Substitutions in a minibinder against a Listeria protein

A tryptophan side chain projects from a strand of the target, a DNA-binding domain-containing protein from Listeria, and the 63-residue starting minibinder is modelled lying across it. All structures and binding effects here are computed rather than measured, so they may be mistaken.

Target sequence: MEIKTETSGSASTYTVSNADKLALTFVVSGGESWIQVTNASGSSLFGGLIADGETKTIDLAGSKSAKVTIGNATPVTFKINDQVADLAKDAITQKLTINLTDSTSTDTGTSSSSAQ

Starting binder: SNMSVEEIREEMRRLLKEIKELPKEEQPISLEGYEKVYNDPKLFEKFGAVVLEHIMEFLERKQ

Predicted starting complex, target first:
């Protein structure tokens, strides 16, 4: 799985390839943060405070896109599908967009042996 | 974008009252968190503006 990260100020966009789903994990240590996650349809999947020492994982349930607000990024470690994803270095409040690209194998040219 | 701290607090107060008057099944899952931030001065200082933005987004989607 690859994550391409593009950061502009306090906003980051993550393009995820070679995965078939998205799950977002927030590990909070040394503080607390407000975190909100919405999917592509605009439904809120999570919104609230995550306390020091807590970990929250939000499964996108098949959605290929999410938007995140991190109210205080300082104590937060962010992961996509259990892989650490970098946050902007100097911003306390951050806005994230996560997109899953289609990682379909298109190798279909060799299938003749199963046909009758 | 240019709201003072006092303006954010007054708008948040007003919108939270409006949300609490909704039927329970129409209330946002984050309502308890919104109230916690509103009622704690330390949390409000850190998160008041971002929480107000999320409240306003919720209400726009209820249209």
């Amino acid at each position: 799985m690859e994550i391409k990260t593009e950061t502009s100020g306090s906003a980051s966009t993550y393009t995820v390839s070679n995965a078939d789903k998205l799950a977002l994990t927030f590990v909070v240590s040394g503080g607390e943060s407000w975190i909100q996650v919405t999917n592509a349809s605009g439904s809120s999947l999570f919104g609230g405070l995550i306390a020091d020492g807590e970990t929250k994982t939000i499964d996108l349930a098949g959605s290929k896109s999410a938007k995140v607000t991190i109210g205080n990024a300082t104590p937060v470690t962010f992961k996509i599908n259990d892989q650490v994803a970098d946050l902007a270095k100097d911003a306390i409040t951050q806005k994230l967009t996560i997109n899953l690209t289609d990682s379909t194998s298109t190798d279909t040219g060799t299938s003749s042996s199963s046909a009758q | 974008s240019n709201m003072s701290v006092e303006e954010i607090r007054e708008e948040m107060r007003r919108l939270l009252k409006e949300i609490k008057e909704l039927p329970k099944e129409e209330q946002p899952i984050s309502l308890e968190g919104y109230e916690k931030v509103y009622n704690d001065p330390k949390l409000f200082e850190k998160f008041g503006a971002v929480v107000l933005e999320h409240i306003m987004e919720f209400l726009e989607r209820k249209q």

The tryptophan is target W34. Binder helices 2 and 3 meet it and the neighboring strands, while a binder loop touches target G47. Each mutant is built on the best design so far, called the baseline, and compared with it. Substitutions always refer to the binder.

Mutant 1. S30E changes the loop serine that rests on target G47 and hydrogen bonds to its backbone. Predicted binding is about the same, and the baseline stays. The glutamate still lies against G47 but bonds to target S44 instead, so one polar contact may simply compensate for the other.

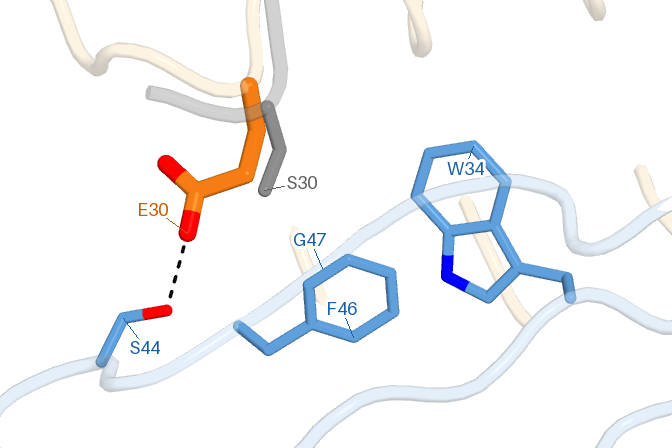
S30E beside target W34, S44, F46 and G47, with the old side chain in gray, the new one in orange and target residues in blue. The close-ups each come from a single predicted structure, whose polar contacts are dashed; a bond that most other predictions lack is treated as absent in the text.

Mutant 2. K36Y replaces a helix 2 lysine that leans on target L49. The mutant scores far below the baseline and is dropped. It has no reliable bound pose, so there are no contacts to explain the loss.

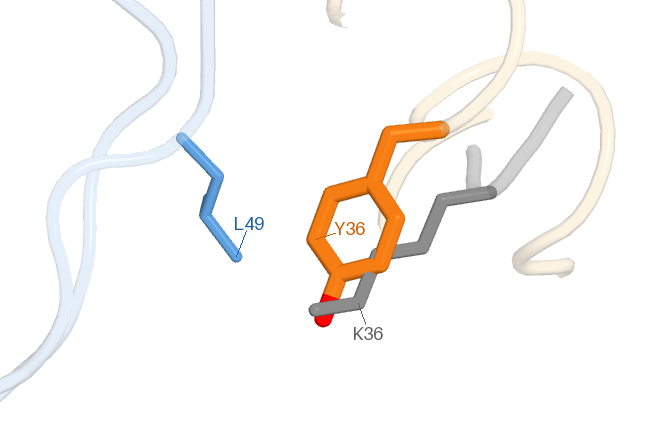
K36Y with target L49.

Mutant 3. G33Q adds a side chain in helix 2, where glycine only grazes target W34. Predicted binding is stronger, and this becomes the baseline. The glutamine packs against target W34, G47 and G48 and hydrogen bonds to the backbone of L49, while binder R61 gains a bond to the backbone of target S41. Glutamine probably fills empty space, with enough reach to pair its amide with the exposed strand.

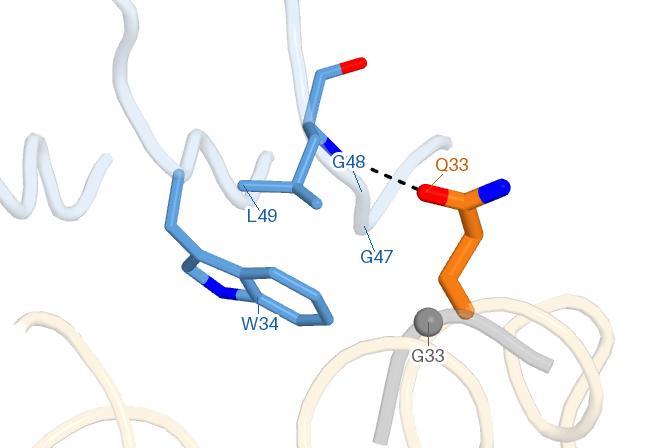
G33Q among target W34, G47, G48 and L49.

Mutant 4. R61V shortens the helix 3 arginine that contacts target G42 and bonds to the backbone of S41. The mutant scores level with the baseline, so arginine stays. Valine loses the bond and hardly reaches G42, suggesting that these peripheral contacts contribute little.

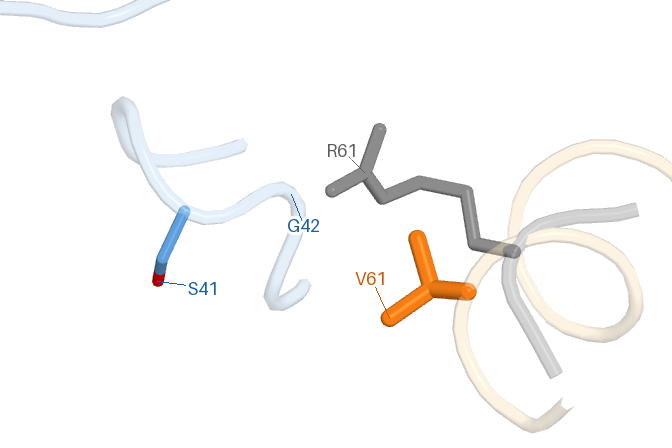
R61V near target S41 and G42.

Mutant 5. K36Y again replaces the lysine lying on target L49, now with binder Q33 present. Predicted binding is essentially unchanged, and the substitution is not kept. Tyrosine takes over the contact with L49. Since G33Q is the only difference from mutant 2, the glutamine may anchor the binder well enough to tolerate the ring.

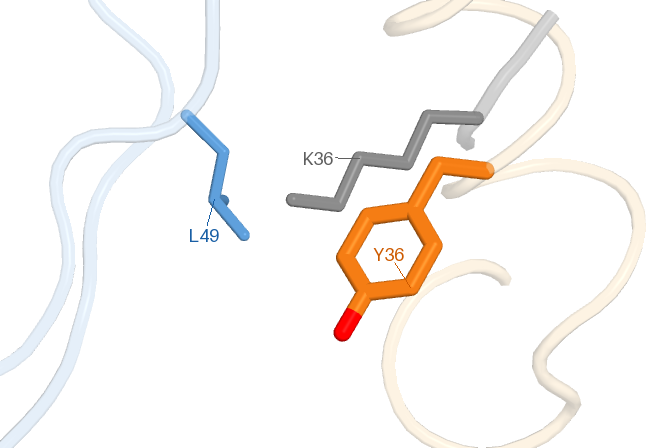
K36Y and target L49 in the binder carrying Q33.

Mutant 6. H54E replaces a helix 3 histidine that both packs against and hydrogen bonds to target W34, Q36 and T69. It scores above the baseline and is carried forward. Glutamate keeps the bond to W34 and the packing on W34 and Q36, but gives up T69 and the bond to Q36. Binder R61 also loses its bond to target S41. A carboxylate may be a better acceptor for the tryptophan's ring NH, though the contacts alone do not explain the gain.

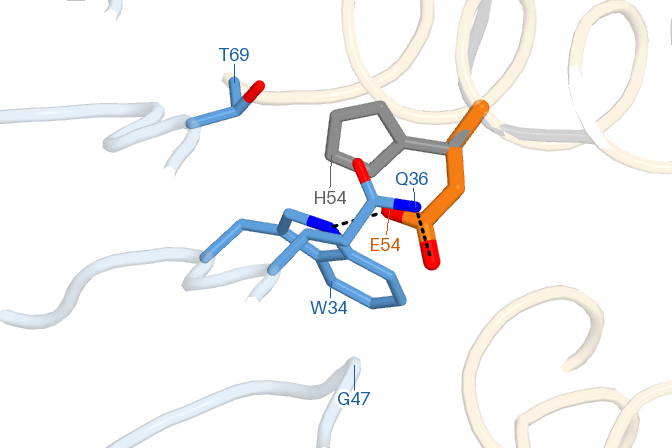
H54E with target W34, Q36, G47 and T69.

Mutant 7. Q33N and F47L come together. The helix 2 glutamine touches target W34, G48 and the L49 backbone, and the helix 3 phenylalanine covers target E32, S33, W34, L49, G71 and N72. Predicted binding is far weaker, and both are discarded. No dependable pose emerges. Each new side chain is smaller and could fall short of its partners, but their effects cannot be separated.

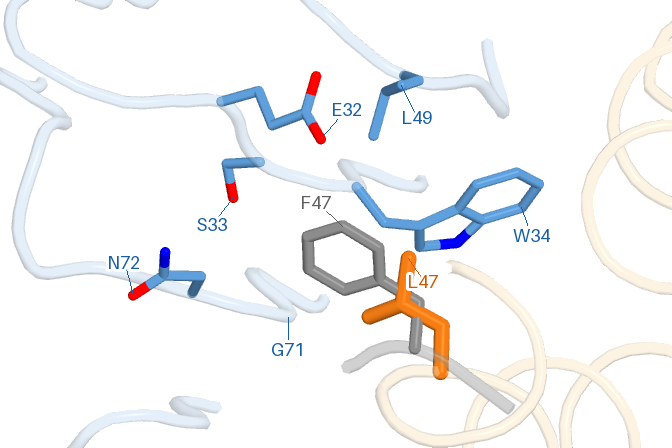
F47L among target E32, S33, W34, L49, G71 and N72.

Mutant 8. Y34F removes the hydroxyl from a helix 2 tyrosine packed against target W34. The mutant scores below the baseline, so tyrosine remains. Phenylalanine makes only glancing contact with W34, and the binder loop shifts: the P28 backbone bonds to target Q36 and S44, and I29 meets W34. Meanwhile binder S30 leaves target G47 and binder V50 leaves W34. The hydroxyl may help hold the original arrangement, although it has no hydrogen bond to the target.

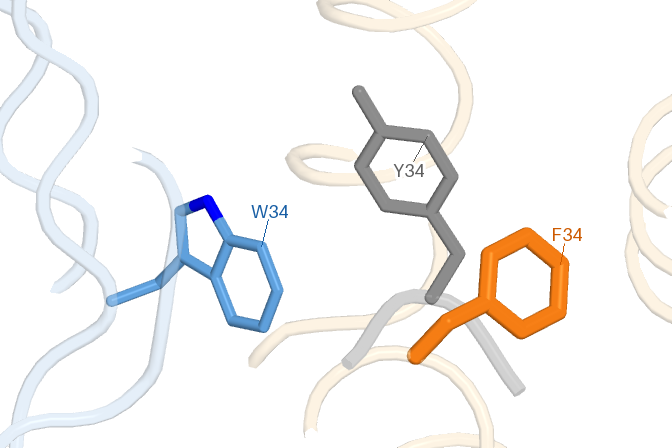
Y34F beside target W34.

Mutant 9. I29E and F44L alter a loop isoleucine that brushes target S44 and L45, and a helix 3 phenylalanine with no consistent target contact. Predicted binding is stronger, and the pair joins the baseline. Neither new residue keeps a steady hold on the target, so contacts do not account for this. An effect on the binder's own fold is possible, but neither substitution can be credited alone.

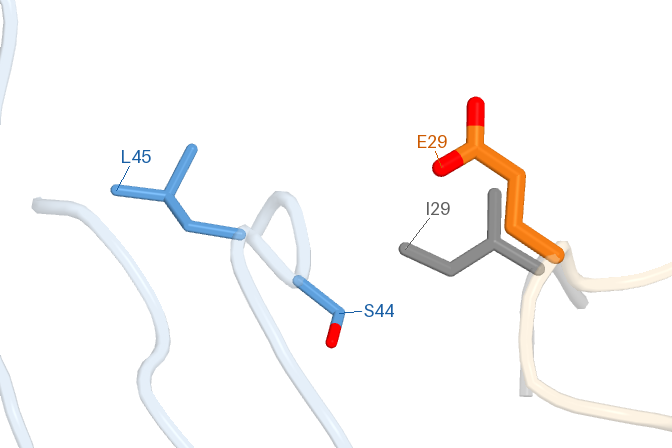
I29E near target S44 and L45.

Mutant 10. S30A and E54L remove the serine hydroxyl that bonds to the target G47 backbone and the glutamate that bonds to target W34 and touches Q36. The pair scores far below the baseline and is set aside. The model finds no convincing placement for the binder. Neither new side chain can hydrogen bond, which is a plausible cause, though either change could dominate.

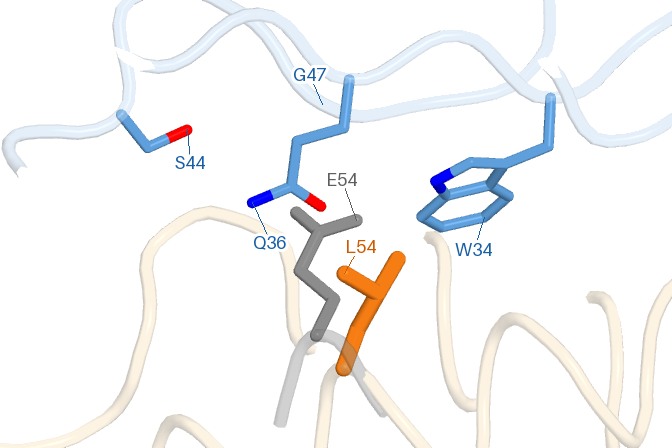
E54L with target W34, Q36, S44 and G47.

Mutant 11. K46S replaces the helix 3 lysine that forms a salt bridge with target E32. Predicted binding is much weaker, and lysine is retained. Serine just skims target G71 and T93. Elsewhere, binder S30 stops packing on target G47, V50 loses target W34, and R61 loses a backbone bond to target G42. The charge pair probably steadies the whole helix on the site.

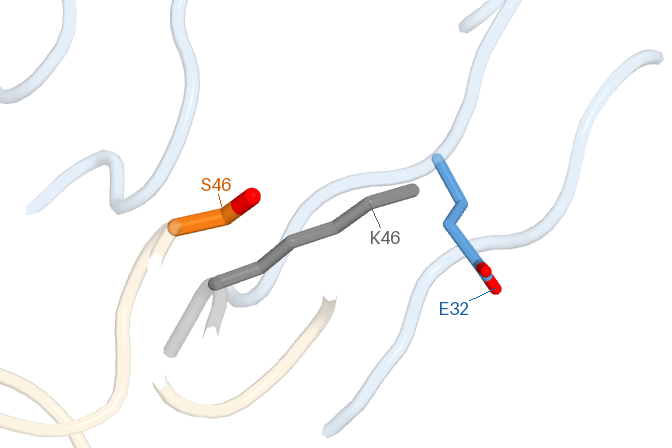
K46S and target E32.

Mutant 12. F47Y and R61E add a hydroxyl to the ring covering target E32, S33, W34, L49, G71 and N72, and reverse the charge of the arginine bonded to the target G42 backbone. The mutant falls far below the baseline, which stands. Its pose is too uncertain to read. The earlier tolerance of R61V casts some suspicion on a crowded tyrosine hydroxyl, but an acid at position 61 could also be responsible.

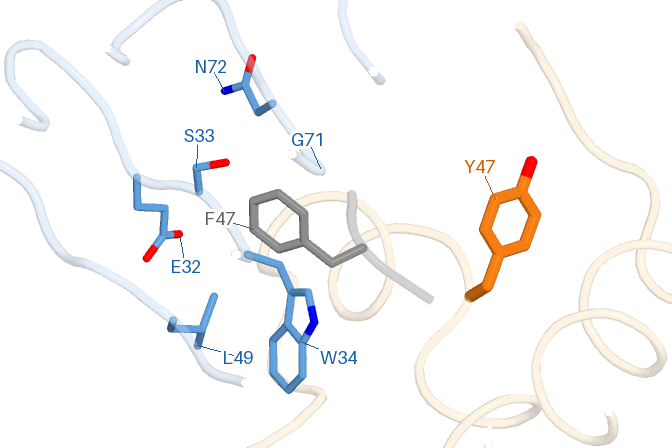
F47Y overlaid on the baseline pose, with target E32, S33, W34, L49, G71 and N72.

Mutant 13. V37S puts serine in place of a helix 2 valine that sits against target W34. Predicted binding is weaker, so valine stays. Serine scarcely meets the tryptophan, and binder K36 comes off target L49. A small polar group is likely a poor cover for this nonpolar surface.

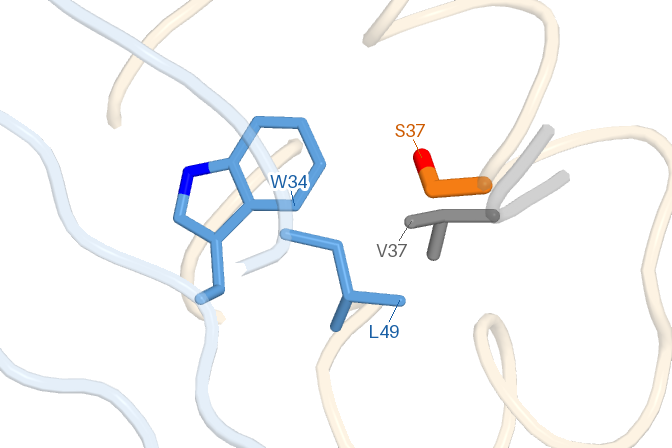
V37S near target W34 and L49.

Mutant 14. E54Q neutralizes the glutamate that bonds to target W34 and packs on W34 and Q36. It scores below the baseline and is not adopted. Glutamine preserves the hydrogen bond and the Q36 contact but no longer packs on W34. With histidine also ranking below glutamate, the negative charge seems to matter, perhaps by strengthening that bond.

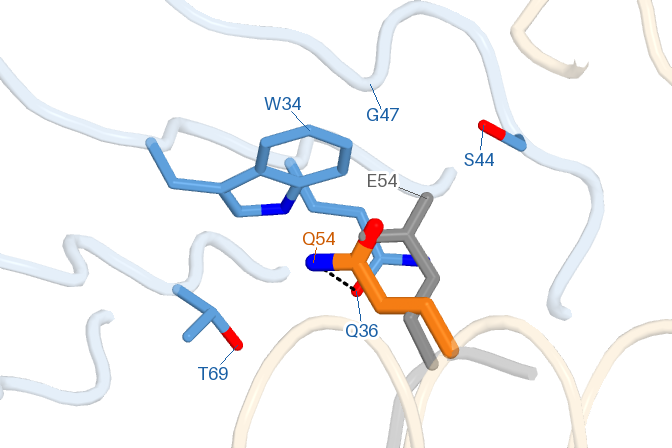
E54Q with target W34, Q36, S44, G47 and T69.

Mutant 15. V51K exchanges a helix 3 valine touching target W34 for lysine. Predicted binding is far weaker, leaving the baseline in place. No trustworthy pose is found. A long, charged side chain probably cannot be accommodated in the nonpolar packing around the tryptophan.

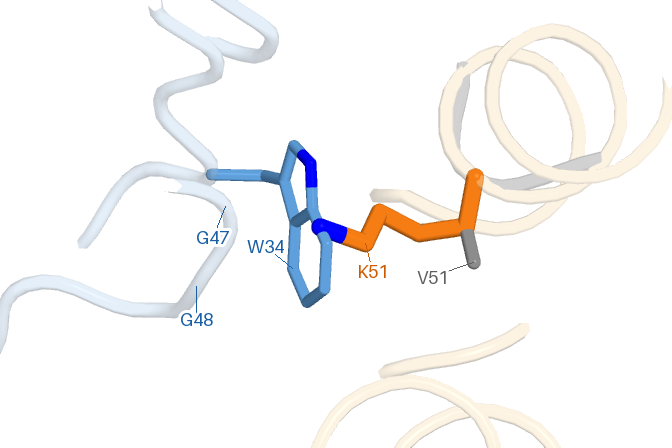
V51K overlaid on the baseline pose, with target W34, G47 and G48.

Mutant 16. Q33R lengthens the glutamine that lies on target W34 and G48 and bonds to the L49 backbone. This scores far below the baseline, and glutamine is kept. Arginine still touches W34 but bonds to the backbone of target G47 instead. Binder S30 stops packing on G47, and binder K36 loses target L49. The space that suits glutamine appears too tight for arginine, which may push its neighbors away.

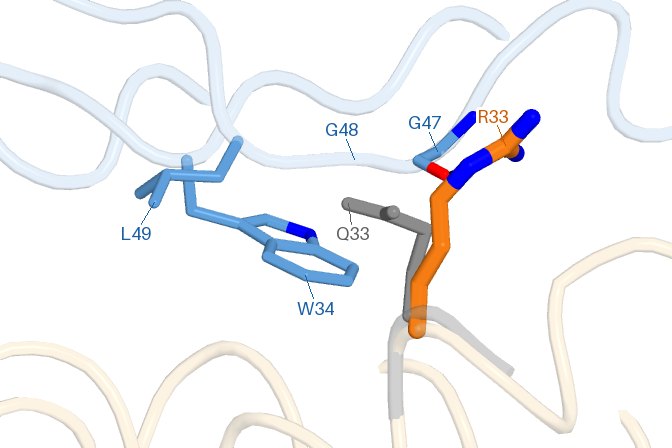
Q33R among target W34, G47, G48 and L49.

The best design is mutant 9, carrying I29E, G33Q, F44L and H54E. Its predicted binding is far stronger than the starting design's, and its interface is modelled with confidence.

Final binder: SNMSVEEIREEMRRLLKEIKELPKEEQPESLEQYEKVYNDPKLLEKFGAVVLEEIMEFLERKQ

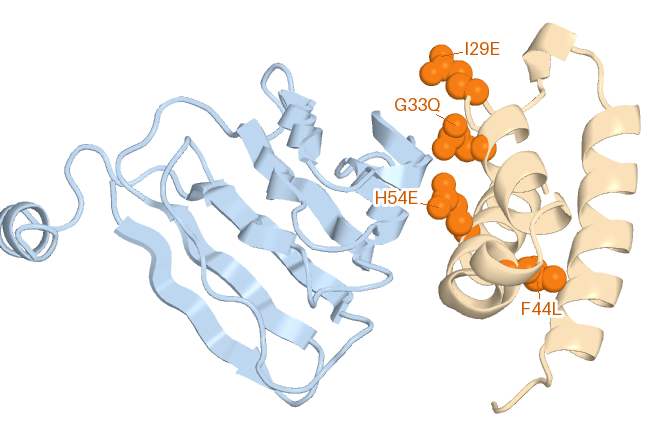
The final complex, with the target in pale blue, the binder in pale orange and side chains that differ from the start as orange spheres.

The predictions favor a binder that encloses target W34 with aromatic and compact nonpolar side chains: Y34, V37, F47, V50 and V51. Of these, F47 is changed only alongside other substitutions and V50 is untested. Around that core, they favor glutamine at binder position 33 to reach the target L49 backbone, glutamate at 54 to bond to W34, and lysine at 46 to pair with target E32. Binder E53 also pairs with target K95, though its contribution is untested.

The edges appear more forgiving, accepting glutamate at binder position 30, valine at 61 and, once Q33 is present, tyrosine at 36. The predictions disfavor arginine at 33, lysine at 51, serine at 37, loss of the tyrosine hydroxyl at 34, and removal of the charge at 46 or 54.